User: The target is a bacterial HTH deoR-type domain-containing protein: MSLKKMTRIDKISQLLIAKTGVSIRELAVELGVSEITIRRDLKQLEQQGTVKLINGVAIHRAAQNPHSTLPEYNLDYEVLHFGDRKARIGKKAASLIEPNDVIAIDTGSTCSYLTQNLPSGVHLTVLTYCMNTLAQLTTHPNYDVICAGGYLYPNTRMFYSPEGISLINRTCVNKAFLSTAGISGKLNVTCVAPHEMNAKSALMESSQTKILLLDSSKFRKICPTTFAYLSDFDIIVTDDELSAEWQGYIADLGIQLLLA

The starting nanobody, numbered sequentially, is: QVQLQESGGGLVQAGGSLRLSCAVSGSTFGIFYVGWYRQAPGKQREFVASIERVGFIFYRDSVKGRFTISRDNAKNTVYLQMNSLKPEDTAVYYCNAVKYFNNNEENFAVYWGQGTQVTVSS

A model of the two together, with the target as the first chain:
Amino acid sequence: MSLKKMTRIDKISQLLIAKTGVSIRELAVELGVSEITIRRDLKQLEQQGTVKLINGVAIHRAAQNPHSTLPEYNLDYEVLHFGDRKARIGKKAASLIEPNDVIAIDTGSTCSYLTQNLPSGVHLTVLTYCMNTLAQLTTHPNYDVICAGGYLYPNTRMFYSPEGISLINRTCVNKAFLSTAGISGKLNVTCVAPHEMNAKSALMESSQTKILLLDSSKFRKICPTTFAYLSDFDIIVTDDELSAEWQGYIADLGIQLLLA
Amino acid sequence: QVQLQESGGGLVQAGGSLRLSCAVSGSTFGIFYVGWYRQAPGKQREFVASIERVGFIFYRDSVKGRFTISRDNAKNTVYLQMNSLKPEDTAVYYCNAVKYFNNNEENFAVYWGQGTQVTVSS
């Protein structure tokens, strides 16, 4: 590994901030130490008020909200609520698909819900660079599947390679369904990594209709890499908790907005 | 915490060269890429170049062929060699790093350095 390693306590804290809950066994395996060592570290963090242990699962507390009386309920509610938003968005987006379409499906959890709602019993051609989407498509005998393969990124389950980009560029797509990590106040549509920018740009350039899927929590979030501007999209599918301000921006750009 | 320290900026005449360095320290486990962004006065920050842990390198089109990103793994340092500099390259250059945590694509952290000024005079 070319980068300096974090301290064990730093790693525990970052894992718990990133996830709703992590078991003691999972932490021990990830960090290469004993469960006893993990329990000792978590006891220290619990005494500091930043962690709570429930049946062997460590949960990061929202310690910066002193008025919260049920922090684990708040975290569970938010996770379930956002999952419901993504499911509704995926279902609404699937309604845009017509028999014999050539579609492209981007990576990301919201696009994963679209994939779960693809119509059975019709023919589609589906281009993907997501491992999980590829696996789900095998349950549809009437689909032709194009996989833009390459190196598999474990966190996003995305394939990437220059050869995969060339494959996308040679494909004529009717409808491309893209995800985003956030849309800035200046209407930049952003992603995390530069390789995502290359793949998403290729997908947009190869498609006739460009459809953006995001839950409303992604509005006013900024990631390092801009891959598009909001005006580049034909259709946006989001949840009905989108603010009136943002609905206005979308309407002013002439973009079709679908509220799920 | 990840800490990023840039150096190597300065004033240079058009056609000249500079080499920027970004020293990466702190809790560096899981850093996925290190890259350079720049921001000129009155403009939005824009991508310049990046190098991923697995070796993929990406450039903004306008710098391709003039800029070279590289790394020294022993020193935890990423370099941006900037040749054939133009007045349009004048900006504050920021080092950037991203970490993913092992549970899903929405679990990441973004880190920025304080920036180093590059000024290219005509």

Reply: Nothing here is measured; every structure and outcome is a computed prediction.

User: The first mutant carries F29V, F58Q and E106S. Binder F29 has no steady contact, F58 packs against target Y160, P194, H195 and N198, and E106 salt-bridges to target K86 and K218 and hydrogen-bonds to S109. Is this positive, negative or null for affinity?

Reply: Strongly negative, by prediction. No reliable pose emerges. Removing both an aromatic contact and a charge pairing probably costs too much.

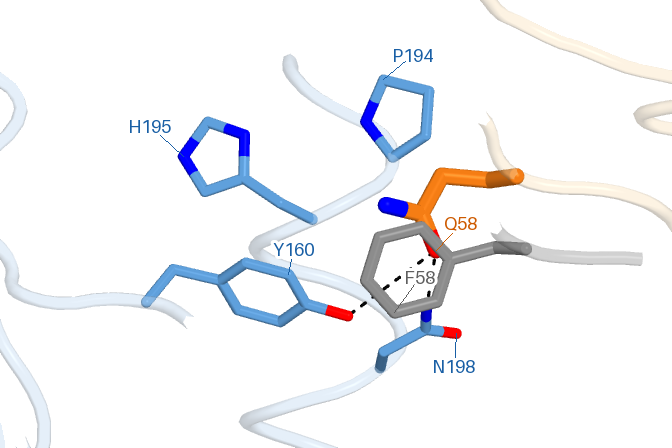
F58Q by target Y160, P194, H195 and N198, with the old side chain gray, the new orange and the target blue. Dashes in these pictures mark polar contacts in a single prediction; only those that persist from model to model count as bonds in the text.

User: What verdict would you give T28N with N103S? T28 has no steady contact, and N103 grazes target A18.

Reply: Neutral; predicted binding is flat. N28 stays free, S103 brushes target N155, and binder E106 loses its bond to S109. Both sites seem peripheral.

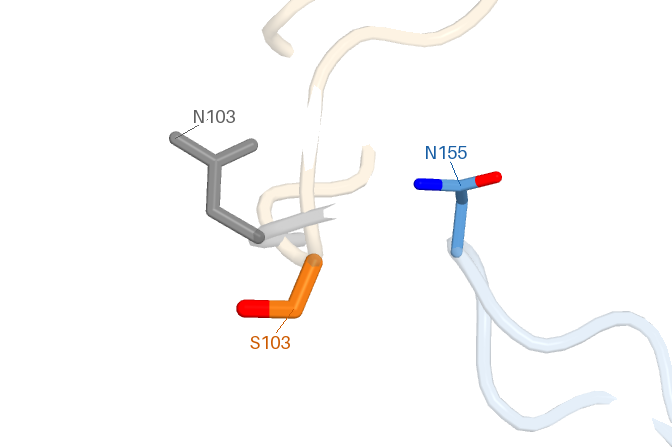
N103S beside target N155.

User: Would V54I, F101Y and N102D be a step backward? V54 rests on target Y151, while F101 and N102 skim target N155.

Reply: No, a predicted step forward, and this mutant becomes the parent. I54 reaches both Y151 and Y153, D102 makes a backbone hydrogen bond to N155, and Y101 has no steady partner. The added contacts may outweigh binder E106 losing its bond to S109.

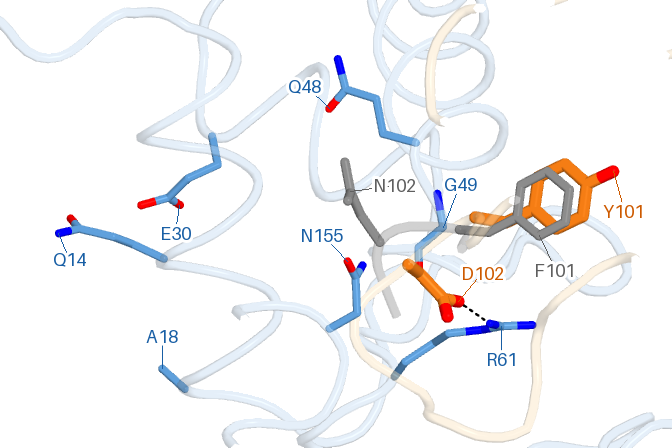
N102D and F101Y, with target residues including N155.

User: Could S50N, E52K and Y101L weaken the interaction? S50 touches target P194, E52 hydrogen-bonds to target Y153 and H195, and Y101 is free.

Reply: Yes, severely, the model suggests, and no pose is trustworthy. Lysine cannot accept hydrogen bonds as glutamate does, making it the likeliest culprit.

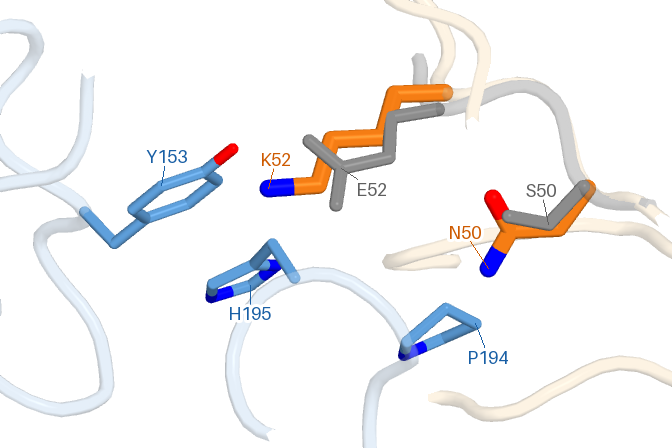
E52K and S50N laid onto the parent's pose, by target Y153, P194 and H195.

User: How would you rate I54L with E106Y? I54 contacts target Y151 and Y153, and E106 pairs with target K86 and K218.

Reply: Very negative, in the prediction. L54 keeps only Y151. Y106 lies against target L75, V79 and S109, hydrogen-bonding to the last, but apparently cannot replace an acid between two lysines.

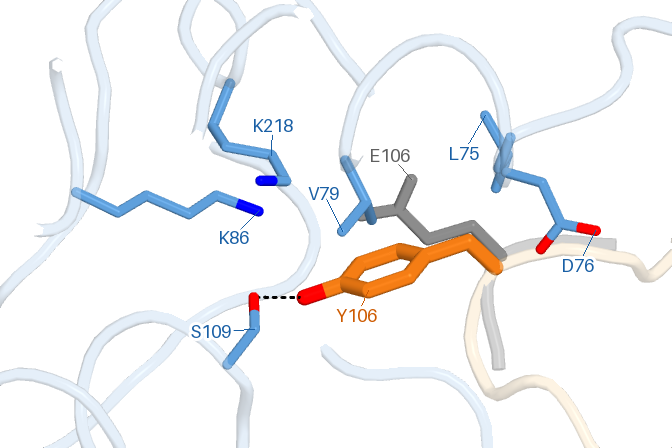
E106Y among target L75, V79, K86, S109 and K218.

User: What is the verdict on N96G with V98L? N96 sits against target P224, and V98 against target V192.

Reply: Unfavourable; modelled binding goes down. Glycine gives up P224, leucine hardly reaches V192, and binder F32 leaves target A193. The original shapes probably fit better.

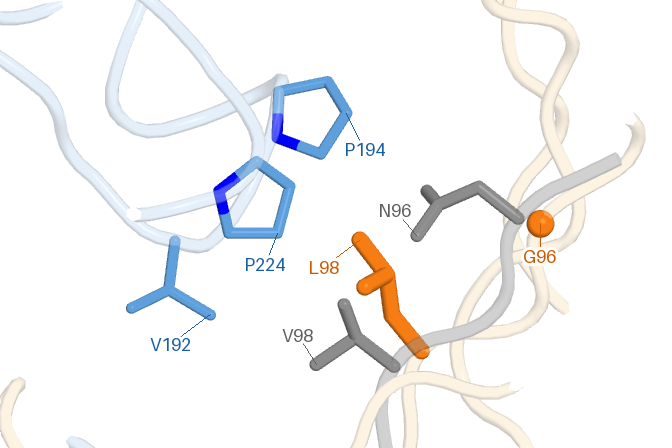
V98L and N96G by target V192, P194 and P224.

User: Are E52D and N107R a step backward? E52 bonds to target Y153 and H195, and N107 has no steady partner.

Reply: Yes, predicted binding worsens. D52 holds Y153 but seems too short for H195, and R107 stays free. Binder N103 and N104 gain hydrogen bonds, but E105 loses contacts and E106 loses its salt bridge to target K86.

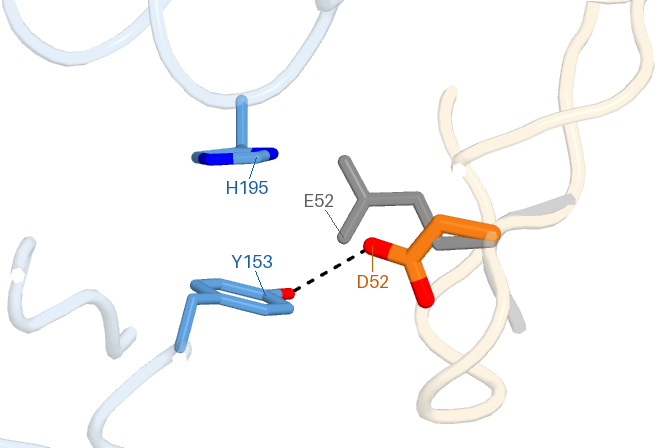
E52D beside target Y153 and H195.

User: Could N96D with F108W weaken binding? N96 contacts target P224, and F108 covers target V192 and C223.

Reply: Yes, that is the expectation. W108 keeps both partners and binder E106 regains its bond to target S109, but D96 only grazes P224. A charge beside proline or the bulkier ring could be responsible.

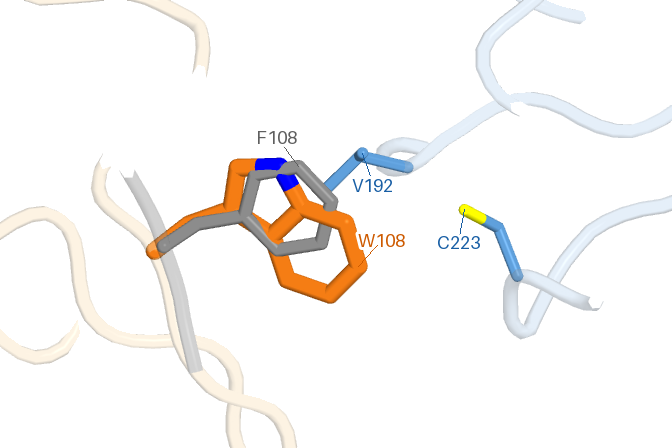
F108W against target V192 and C223.

User: How do N96K, Y101L and N107R rate? Only N96 has a steady contact, with target P224.

Reply: Negative, by prediction. K96 hydrogen-bonds to the P224 backbone, while L101 and R107 stay free. Binder Y33 and E52 find new bonds, but Y37 loses target P224 and T225, so the long lysine may displace a useful framework contact.

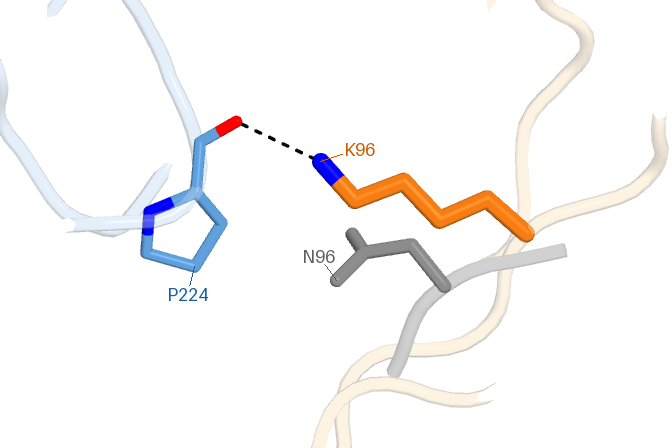
N96K beside target P224.

User: Your verdict on E52I, F56I and F58L? E52 bonds to target Y153 and H195, F56 lies on Y151 and Y153, and F58 on Y160, P194 and H195.

Reply: Unfavourable; computed binding falls. I52 touches Y151 and Y153 without hydrogen bonds, I56 keeps only Y151, and L58 loses Y160. Hydrophobicity alone seems insufficient on this aromatic patch.

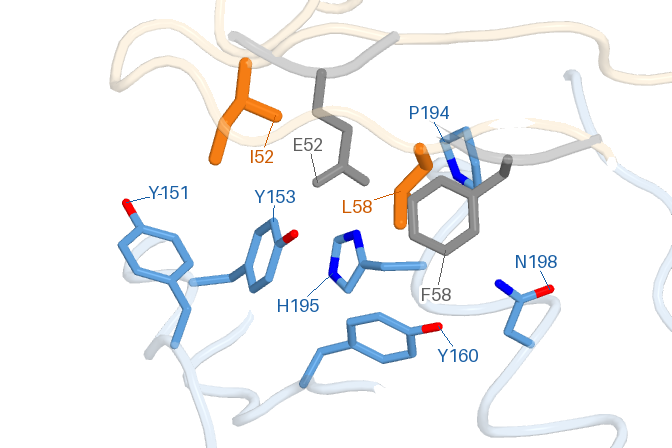
F58L and E52I by target Y151, Y153, Y160, P194 and H195.

User: Would F32M with Y100R set the binder back? F32 contacts target Y153, A193 and H195, and Y100 contacts target N155 and V192.

Reply: No, predicted binding improves, making this the new parent. M32 keeps only Y153. R100 packs along T156 and V192, makes a backbone hydrogen bond to N155 and salt-bridges to target E196. Arginine plausibly suits the site because its long stem preserves packing while its tip reaches the acid, though its effect is not isolated.

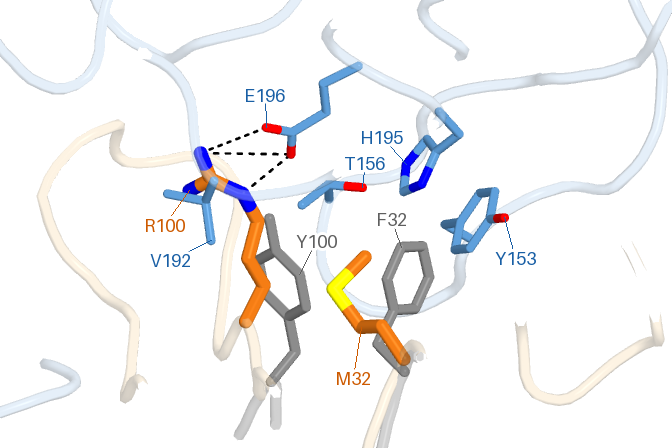
Y100R and F32M by target Y153, T156, V192, H195 and E196.

User: Could F29W with F58Y weaken the interaction? F29 is free, and F58 meets target Y160, P194, H195 and N198.

Reply: Yes, it is predicted to. W29 stays free, while Y58 hydrogen-bonds to Y160 but loses H195. Accommodating the hydroxyl may pull the ring out of place.

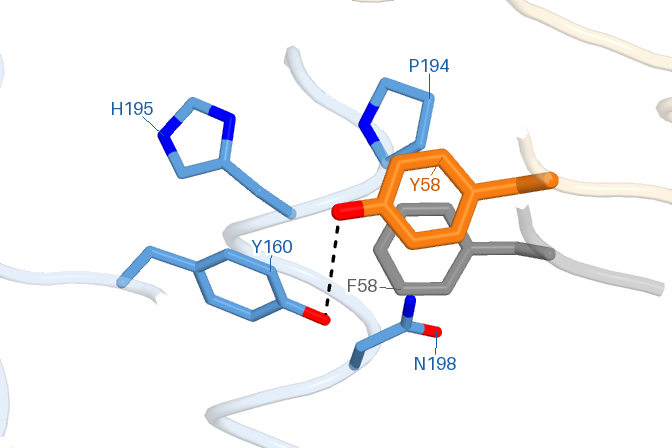
F58Y among target Y160, P194, H195 and N198.

User: How would you rate I54D with E105F? I54 touches target Y151. In this parent, E105 salt-bridges to target K86 and hydrogen-bonds to S109 and T110, including their backbones.

Reply: Strongly negative, as modelled. D54 just brushes Y153, F105 lies against target T156, and binder E52 and F56 lose contacts too. A phenyl ring cannot sustain that polar network, and aspartate probably suits the tyrosine face poorly.

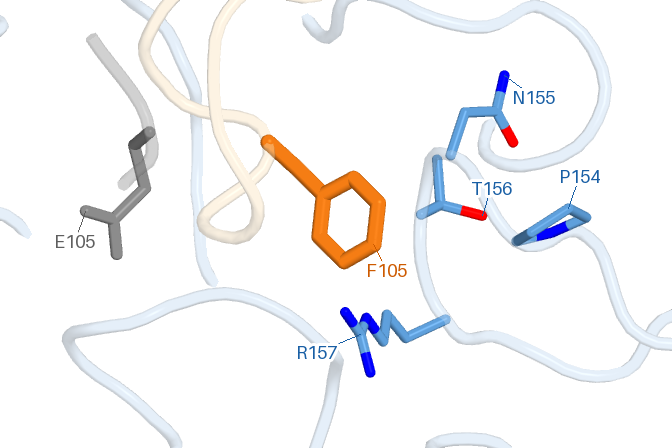
E105F near target P154, N155, T156 and R157.

User: What verdict do N104G and F108D get? N104 hydrogen-bonds to target K86 and S109, and F108 covers target V192 and C223.

Reply: Very unfavourable; predicted binding drops sharply. G104 loses both bonds, and D108 scarcely meets V192. A small acid is probably a poor cover for this nonpolar spot.

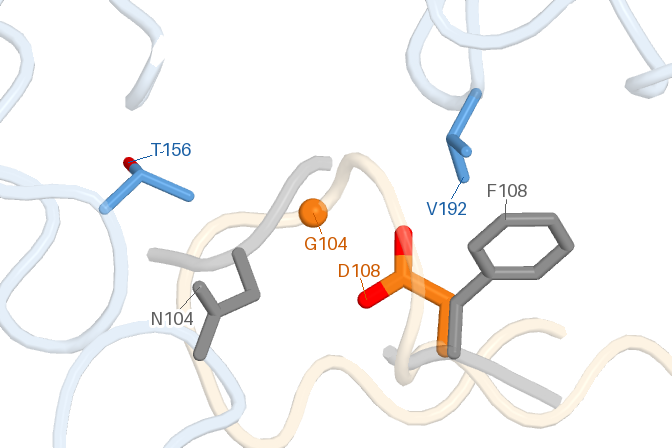
N104G and F108D, with target T156 and V192.

User: Would F29S with R53N be a step backward? F29 has no steady contact, and R53 hydrogen-bonds to target Y151.

Reply: No, the model sees a step forward, and both carry into the parent. Neither new residue has a steady partner. The pose shifts, with binder D102 regaining its backbone bond to target N155 and E105 packing against S109. Any benefit seems indirect, since contacts at the substituted sites do not explain it.

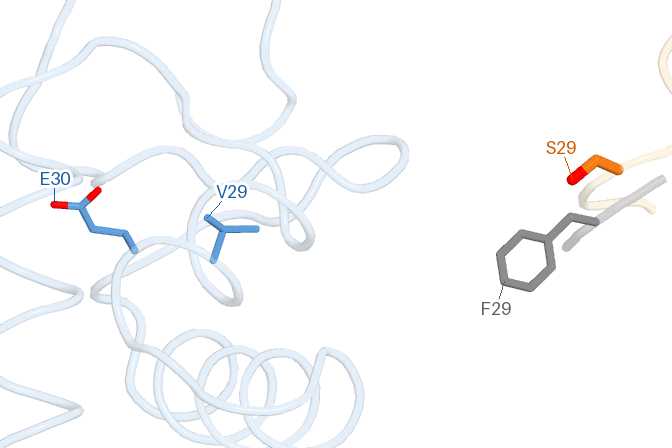
F29S, with target V29 and E30.

User: Could F56P with N103G weaken binding? F56 spans target Y151, Y153 and Y160, and N103 skims target P154, N155 and R157.

Reply: Yes, and greatly, by prediction. P56 loses Y160 and G103 makes no steady contact. Binder I54 also leaves Y153, and R100 loses its salt bridge to target E196. Proline and glycine both alter backbone preferences, so the loops may be reshaped.

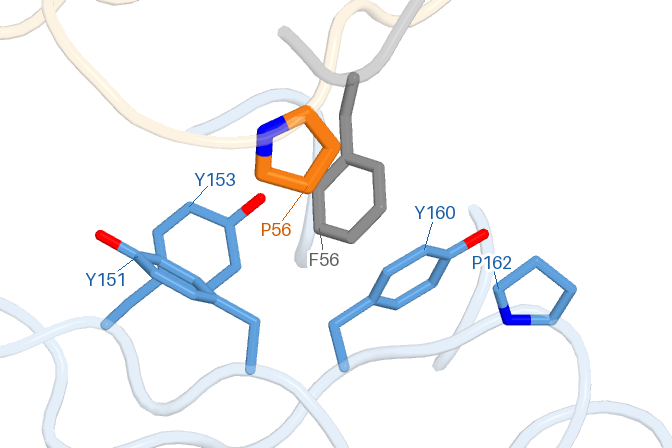
F56P by target Y151, Y153, Y160 and P162.

User: How do F58S and D102Y rate? F58 packs against target Y160, P194, H195 and N198, and D102 has its backbone bond to target N155.

Reply: Negative, the model indicates. S58 keeps just a hydrogen bond to N198, and Y102 trades N155 for target P66. Serine is probably too small to replace the ring.

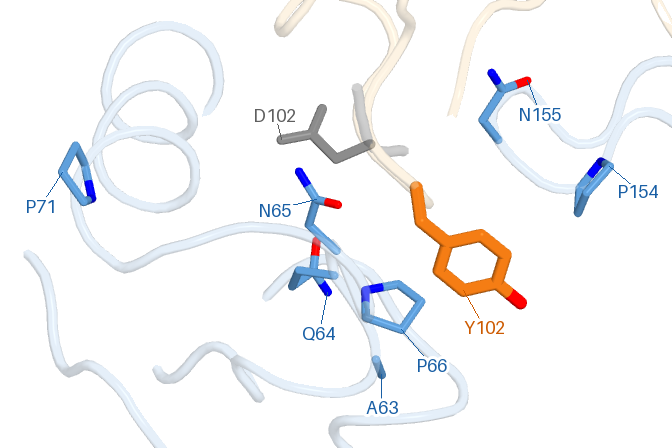
D102Y, with target residues including P66, P154 and N155.

User: Which design comes out best, and what does this target want?

Reply: The best carries F29S, F32M, R53N, V54I, Y100R, F101Y and N102D. It is predicted to bind far better than the start, with a confident interface: QVQLQESGGGLVQAGGSLRLSCAVSGSTSGIMYVGWYRQAPGKQREFVASIENIGFIFYRDSVKGRFTISRDNAKNTVYLQMNSLKPEDTAVYYCNAVKRYDNNEENFAVYWGQGTQVTVSS

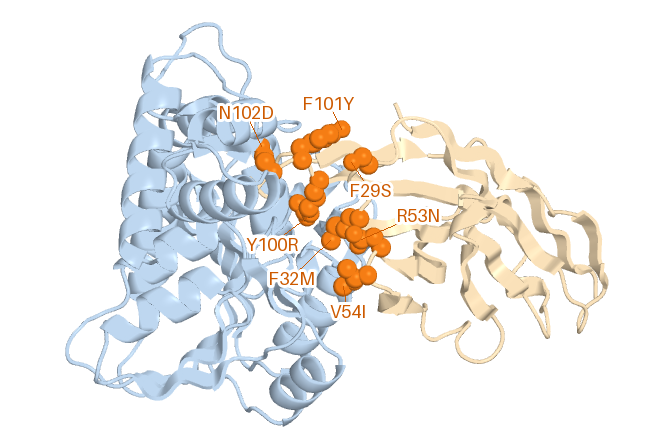
The final complex, with the target pale blue, the binder pale orange and substituted side chains as orange spheres.

The predictions favor covering the target's Y151, Y153, Y160 and P194 region with binder I54, F56 and F58, while E52 hydrogen-bonds to Y153 and H195. In CDR3 they favor arginine at 100 to reach target E196, phenylalanine at 108 over V192 and C223, and glutamates at 105 and 106 for the polar site around S109, K86 and K218. Binder Y33, Y37, Q44, F47, V110 and W112, never varied, complete the interface from target K186 and N188 through V192 and M197 to P224 and T225.

The predictions disfavor removing those glutamates, replacing the phenylalanines at 56, 58 or 108 even with other aromatics where tried, and exchanging N96 for glycine or a charged residue. Every mutant combines substitutions, so each single-position preference remains an inference.